# Editing a minibinder against an Apple domain-containing protein

The target is an Apple domain-containing protein from Adineta.

Target sequence: MQDIKSVTMTTMDGLEFQCANSNCLPFVTTTAPSILQCQIHCLQQPQCKAATFQETTYKCQLFNNTADQNSNLQANIQVTTMIVISGTRIPLG

Starting binder: MTEKEFVDLVDKEAKKLRPKKGQVSWHIASTDSEKKAEAVLKKYDGKLLIENDKGSFYQISKNAYFFFQKDPKNPNRYIVTLAFEKEN

Folding the sequences together gives this model.
């Protein structure tokens, strides 16, 4: 079969995913030239469940855990948070 | 697989996963056939926004975009990426 991969993400402008415990620290911190490239980095990592992109620094962080979303989002106008919607990765393997 | 069959497969798979409000759905397809990749581009061809050494970025519609690029890790492969977003 052809190499086709799909995923859906929720985007939240001006919100920064922050996590206080070791289970949800970013597993990758890198730079990306655009939000799009940061999203692609997350898509290419099957364990990626969320990403943040900071426009002024081009910082792209990938997270493999989104525990307790309500307490983990802070307002930051420079940051966009992208969360992978569970069950939308195709193919799963 | 013919060019038309590949294009139809990409379109069919993209329809399986559509964004809801505030979401973006991504579909990445790769092939070793430039003709197949160009056929996908032709089906979804829109207005070219950016073209550089990393690829070509098109706007298909207000909320849909297309990338066409060579695979940087494997120069014999071509990558087409479709992104569909839905506003709140």
């Amino acid at each position: 079969m052809q190499d086709i991969k799909s995923v859906t993400m929720t985007t939240m402008d001006g919100l920064e995913f922050q996590c206080a415990n070791s289970n949800c620290l970013p597993f990758v911190t890198t730079t990306a030239p655009s939000i799009l490239q940061c999203q692609i980095h997350c898509l290419q990592q099957p364990q990626c469940k969320a990403a943040t992109f900071q426009e002024t620094t081009y910082k792209c962080q990938l997270f493999n855990n989104t525990a307790d979303q309500n307490s983990n989002l802070q307002a930051n106008i420079q940051v966009t948070t992208m969360i992978v919607i569970s069950g939308t990765r195709i193919p799963l393997g | 697989m013919t060019e038309k069959e590949f294009v139809d497969l990409v379109d069919k798979e993209a329809k399986k996963l559509r964004p809801k409000k505030g979401q973006v759905s991504w579909h990445i397809a790769s092939t070793d056939s430039e003709k197949k990749a160009e056929a996908v581009l032709k089906k979804y061809d829109g207005k070219l926004l950016i073209e550089n050494d990393k690829g070509s970025f098109y706007q298909i519609s207000k909320n849909a975009y297309f990338f066409f690029q060579k695979d940087p890790k494997n120069p014999n492969r071509y990558i087409v990426t479709l992104a569909f977003e839905k506003e709140n």

Every structure here is a computed model and every binding outcome a prediction, with nothing measured.

## 1. F67L

The starting binder is our first parent, the design a mutant must beat. Its F67, on strand 4, has no consistent contact with the target. Is F67L harmful or helpful?

Neither, apparently: predicted binding is about the same, and the parent stays. The mutant cannot be placed reliably on the target, so the leucine's contacts are unknown.

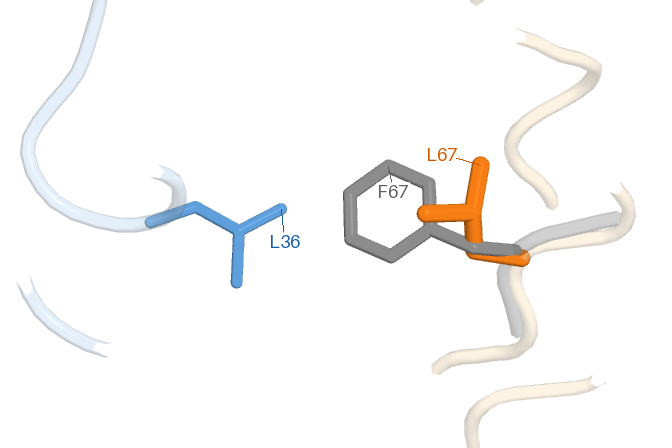
F67L overlaid on the parent's pose near target L36, with the old side chain gray, the new one orange and the target blue. Throughout, dashed lines are the polar contacts of just the one model drawn; only those that persist from model to model count as bonds in the text.

## 2. V10F

Binder V10, in helix 1, only grazes target I4. Is predicted binding lower or higher after V10F?

Lower, so valine stays. The mutant's position on the target is uncertain, but a bulky ring may fit poorly in a space suited to valine.

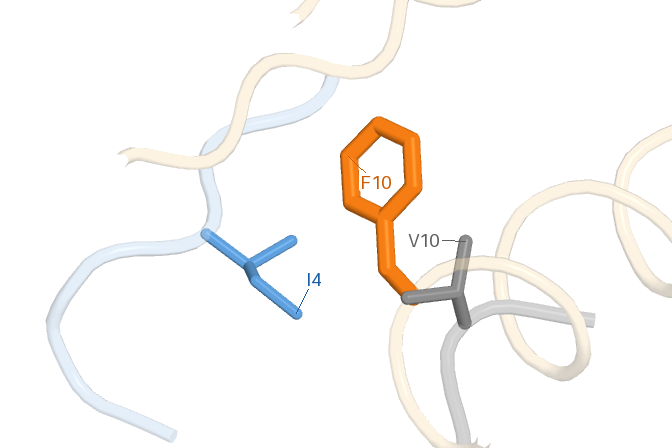
V10F beside target I4.

## 3. L9E

Binder L9, also in helix 1, rests against target I4. What is the expected effect of L9E on binding?

Essentially none, and the parent is unchanged. No dependable model of the complex shows why a charge is tolerated in place of this hydrophobic side chain.

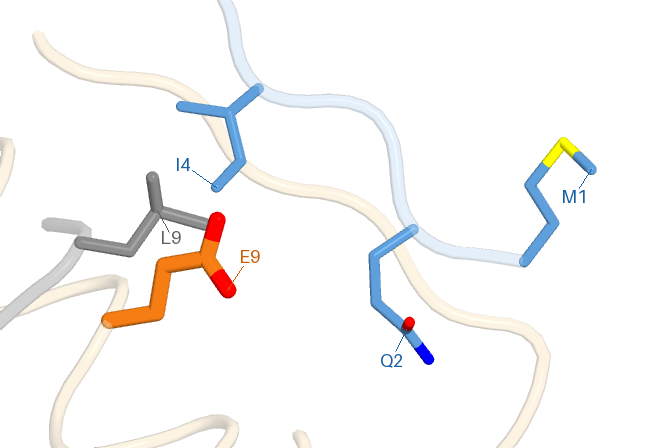
L9E with target M1, Q2 and I4.

## 4. F6P

In the same helix, binder F6 lies against target Q2. Does F6P improve or worsen predicted binding?

It worsens it, and the edit is dropped. The new contacts are unclear. Proline lacks the backbone NH used in helical hydrogen bonds, so it may distort the helix as well as removing the aromatic ring.

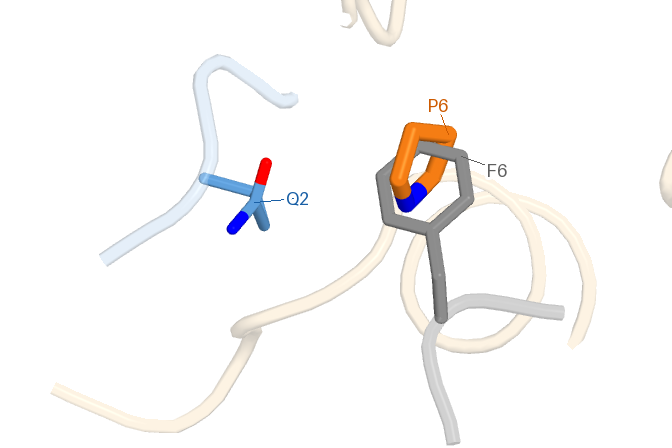
F6P overlaid on the parent's pose near target Q2.

## 5. V24N

Binder V24, on strand 1, hydrogen-bonds to target M9, backbone to backbone. V24N: keep or toss?

Toss; modelled binding worsens. No reliable placement emerges, but valine's branched side chain favors a β-strand far more than asparagine does, so the edit may unsettle the backbone pairing.

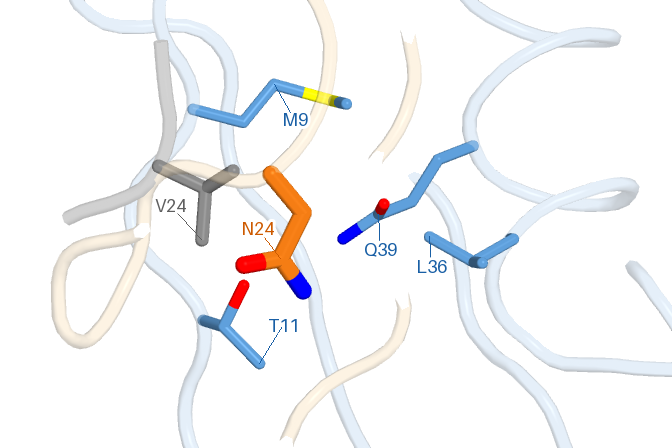
V24N among target M9, T11, L36 and Q39.

## 6. F57E

Binder F57, on strand 3, packs against target L36. Is F57E harmful or helpful?

Helpful, apparently: predicted binding improves greatly, and this mutant becomes the parent. E57 still touches L36 and adds hydrogen bonds to target S34 and Q37. Glutamate probably suits the start of this target helix because its carbon stem can meet the leucine while its carboxylate accepts bonds from polar neighbors.

Elsewhere, binder F67 now meets target Q37, binder H27 trades a hydrogen bond to target S6 for packing against I4, and binder M1 no longer nestles against target Q2.

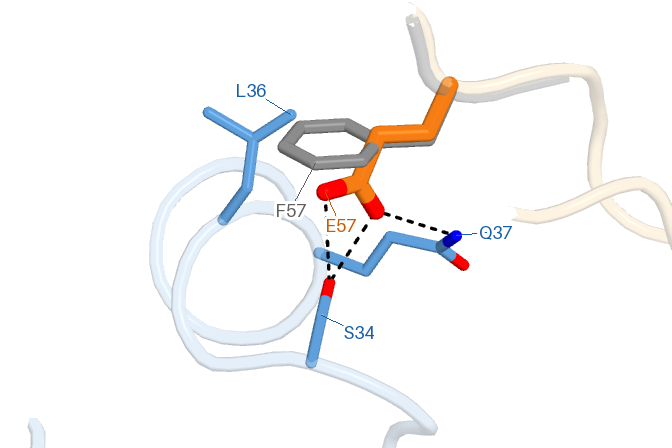
F57E with target S34, L36 and Q37, the old binder overlaid on the new pose.

## 7. A83Q

Binder A83, on strand 5, just brushes target L36. Is predicted binding lower or higher after A83Q?

Neither; it is essentially the same, so alanine stays. Q83 hydrogen-bonds to target Q39, while binder V24 and F67 gain contact with target T11 and L36, respectively. The cost of immobilizing glutamine and drawing it out of water may cancel these gains.

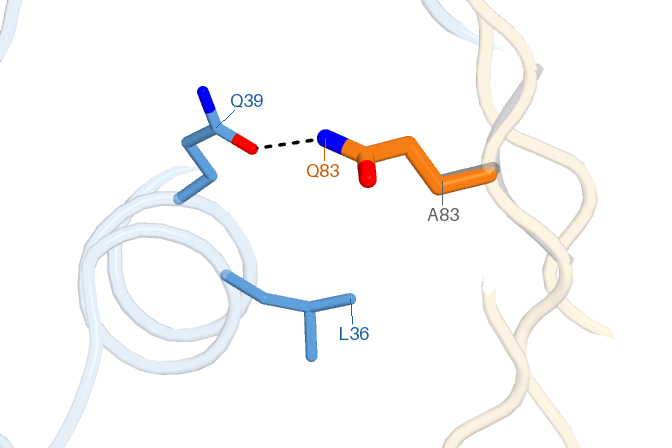
A83Q near target L36 and Q39.

## 8. I50V

On strand 2, binder I50 sits against target P33. What effect should we expect from I50V?

It is expected to diminish binding, and is not kept. V50 still reaches P33, but with one carbon fewer it probably fits the proline ring less snugly.

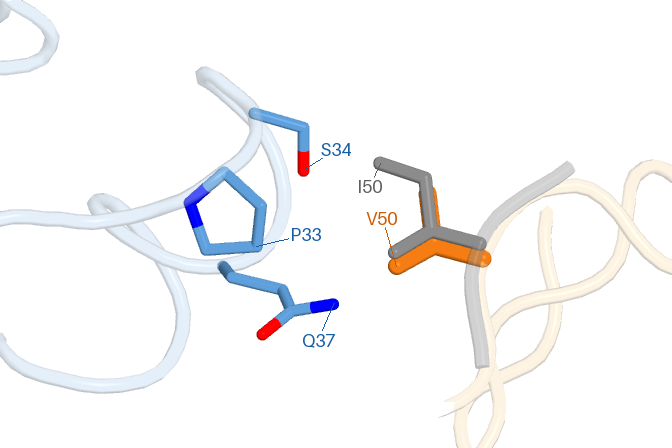
I50V with target P33, S34 and Q37.

## 9. N52K

Binder N52, further along strand 2, lightly touches target P33 and Q37. Does N52K improve or worsen predicted binding?

It worsens it sharply, so asparagine stays. The mutant has no trustworthy bound arrangement, and the old, faint contacts do not explain so large a loss. A long, positive side chain might crowd this spot or draw binder E57 away from its partners.

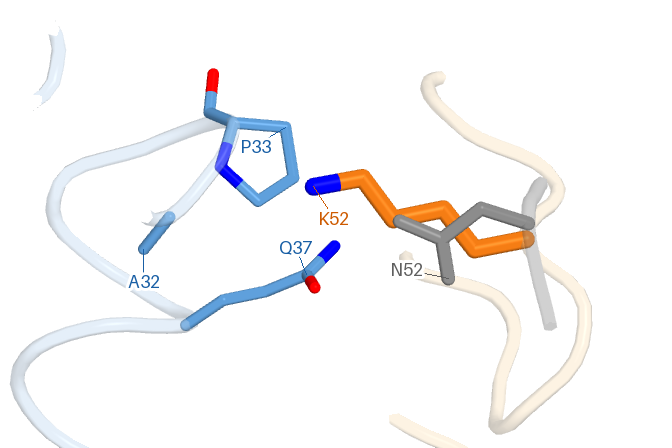
N52K overlaid on the parent's pose near target A32, P33 and Q37.

## 10. E57M

The parent's E57 hydrogen-bonds to target S34 and Q37 and leans on L36. E57M: keep or toss?

Toss; computed binding is far worse. M57 retains the L36 contact but loses the hydrogen bonds. Methionine and phenylalanine both offer only packing here and both fare much worse than glutamate, which suggests that the polar bonds make the difference.

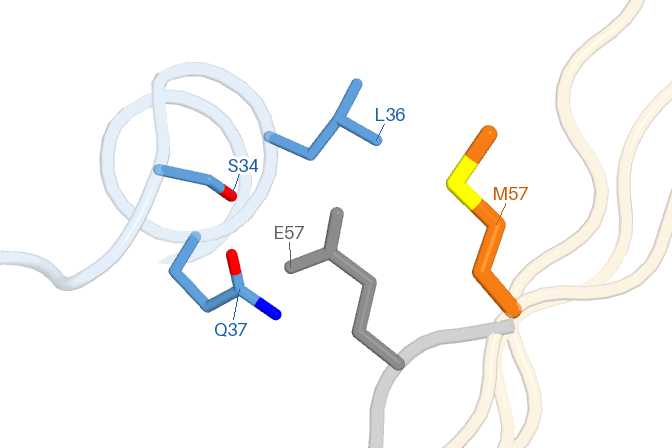
E57M beside target S34, L36 and Q37.

## 11. G22N

Binder G22, in the loop before strand 1, hydrogen-bonds through its backbone to target T11. Is G22N harmful or helpful?

Neither, by the predictions, and the parent stands. N22 makes the same bonds, although binder I28 stops packing against target K5. The swap is probably tolerated because the link to T11 needs no binder side chain.

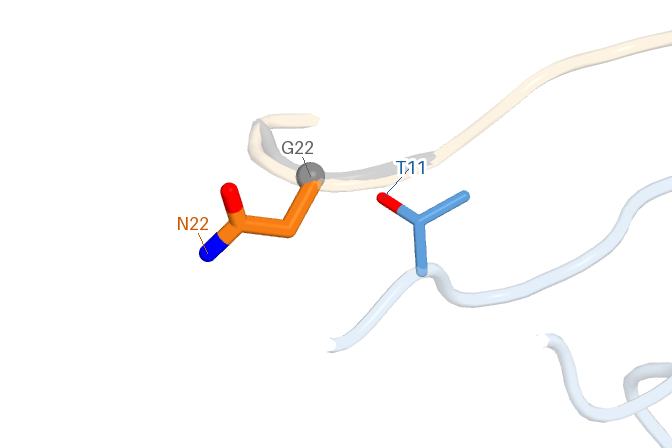
G22N next to target T11.

## 12. W26F

Binder W26, on strand 1, pairs its backbone with target V7 and presses its rings against V7, M9, L36, Q39, I40 and L43. Is predicted binding lower or higher after W26F?

Much higher, making this mutant the parent. F26 keeps the backbone bond and the contacts with V7, M9, Q39 and L43, but gives up L36 and I40. Binder T81 now meets target I40, while binder E13 and Y65 lose their packing with target I4 and L36, respectively.

The contacts alone do not explain the gain. Perhaps the smaller ring fits better between the target's strand and helix, letting the binder's sheet settle against them.

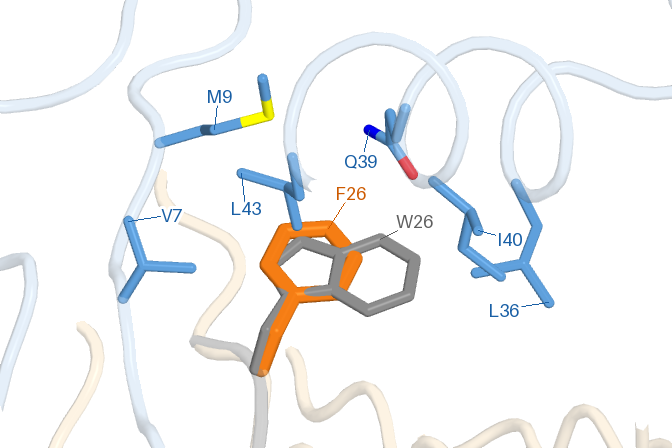
W26F among target V7, M9, L36, Q39, I40 and L43.

## 13. V24H

Binder V24 still pairs with the backbone of target M9. What is the expected effect of V24H?

It is expected to weaken binding, so valine remains. H24 preserves the pairing, touches target T11 and hydrogen-bonds to Q39. Binder N52 also gains a bond to target Q37, while binder I28 loses its packing with target K5. The added contacts may not make up for losing valine's strong preference for a strand.

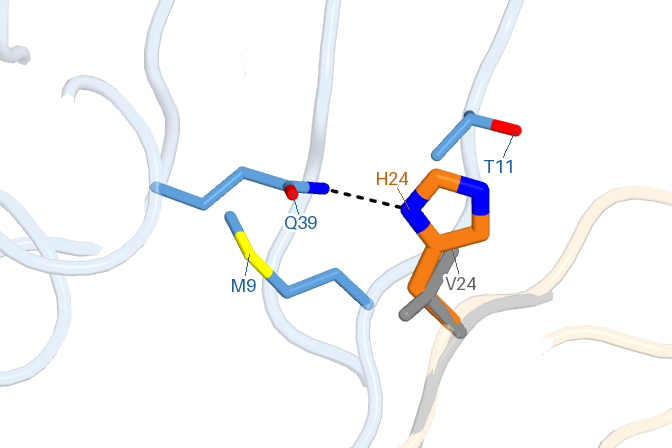
V24H with target M9, T11 and Q39.

## 14. S25W

Binder S25, on strand 1, hydrogen-bonds to target T8. Does S25W improve or worsen modelled binding?

It worsens it, and serine stays. W25 lies against T8 without the hydrogen bond. A small hydroxyl-bearing side chain seems a better partner for this threonine than a large ring system.

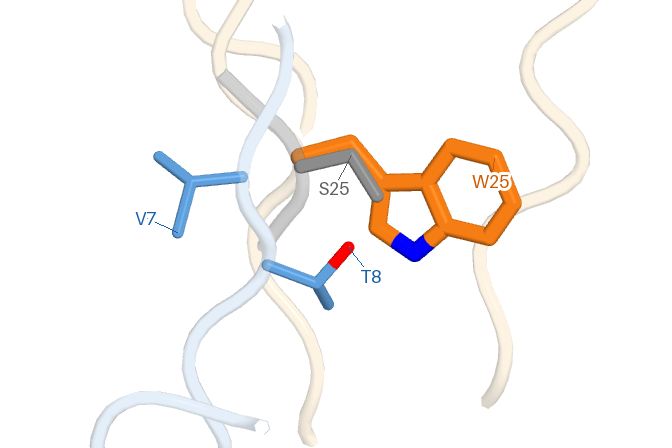
S25W beside target V7 and T8.

## 15. V24N

The parent now carries F57E+W26F, with its V24 backbone bonded to target M9. V24N in this setting: keep or toss?

Toss; predicted binding falls steeply. N24 retains the backbone bond, so the contacts offer no explanation. Asparagine loses in both parents, as histidine does in this one, consistent with a need for a hydrophobic, strand-favoring residue.

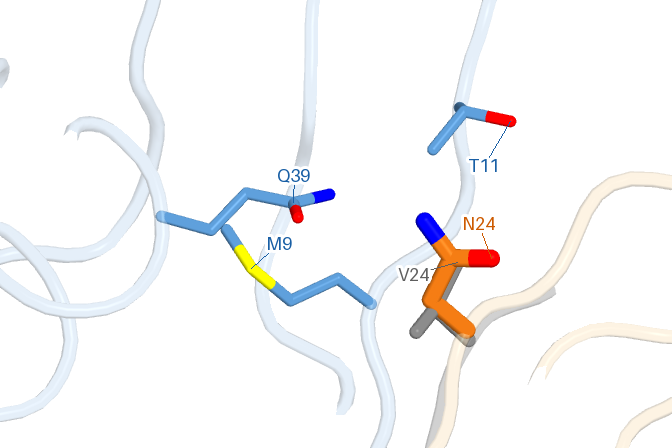
V24N near target M9, T11 and Q39.

## 16. M1Q

Binder M1, at the start of the chain, makes only glancing contact with target Q2. Is M1Q harmful or helpful?

Neither, apparently: computed binding hardly changes, and the edit is not kept. Q1 hydrogen-bonds to target Q2, and binder I28 no longer packs against target K5. A bond between chain ends, which are often mobile and exposed to water, probably adds little.

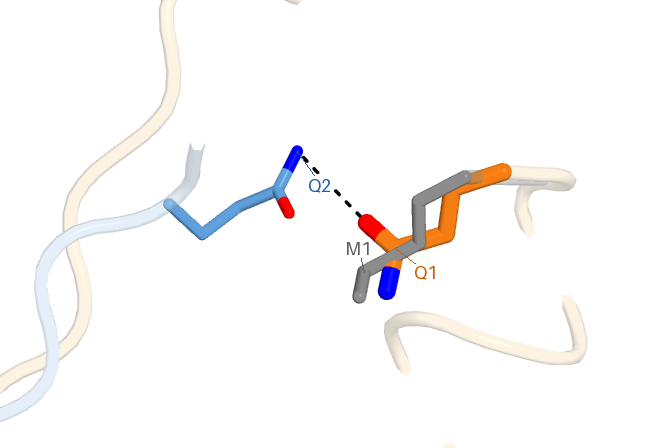
M1Q beside target Q2.

## What this target wants from a binder

The best design is F57E+W26F, predicted to bind far better than the start, with a confidently modelled interface.

Final binder: MTEKEFVDLVDKEAKKLRPKKGQVSFHIASTDSEKKAEAVLKKYDGKLLIENDKGSEYQISKNAYFFFQKDPKNPNRYIVTLAFEKEN

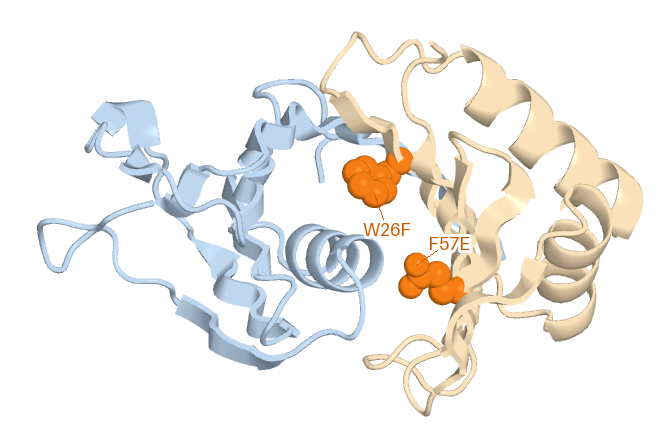
The final complex, with the target pale blue, the binder pale orange and the side chains changed by F57E+W26F as orange spheres.

The predictions favor a binder strand that pairs with the target's own, joining the backbones of binder positions 22, 24, 26, 28 and 30 to target T11, M9, V7, K5 and D3. Along it, they prefer strand-forming valine at 24, a small hydrogen-bonding serine at 25, and phenylalanine over tryptophan at 26, in the largely hydrophobic site between the target's strand and helix.

Near the start of that helix, they favor glutamate at binder 57 to bond with target S34 and Q37, and isoleucine at binder 50 to cover target P33.

They disfavor a purely hydrophobic side chain at binder 57, lysine at 52, asparagine or histidine at 24, large rings at 10 or 25, and proline at 6. Extra hydrogen bonds from binder 1 or 83 bring no predicted benefit, so how well a side chain fits appears to matter more than how much it touches.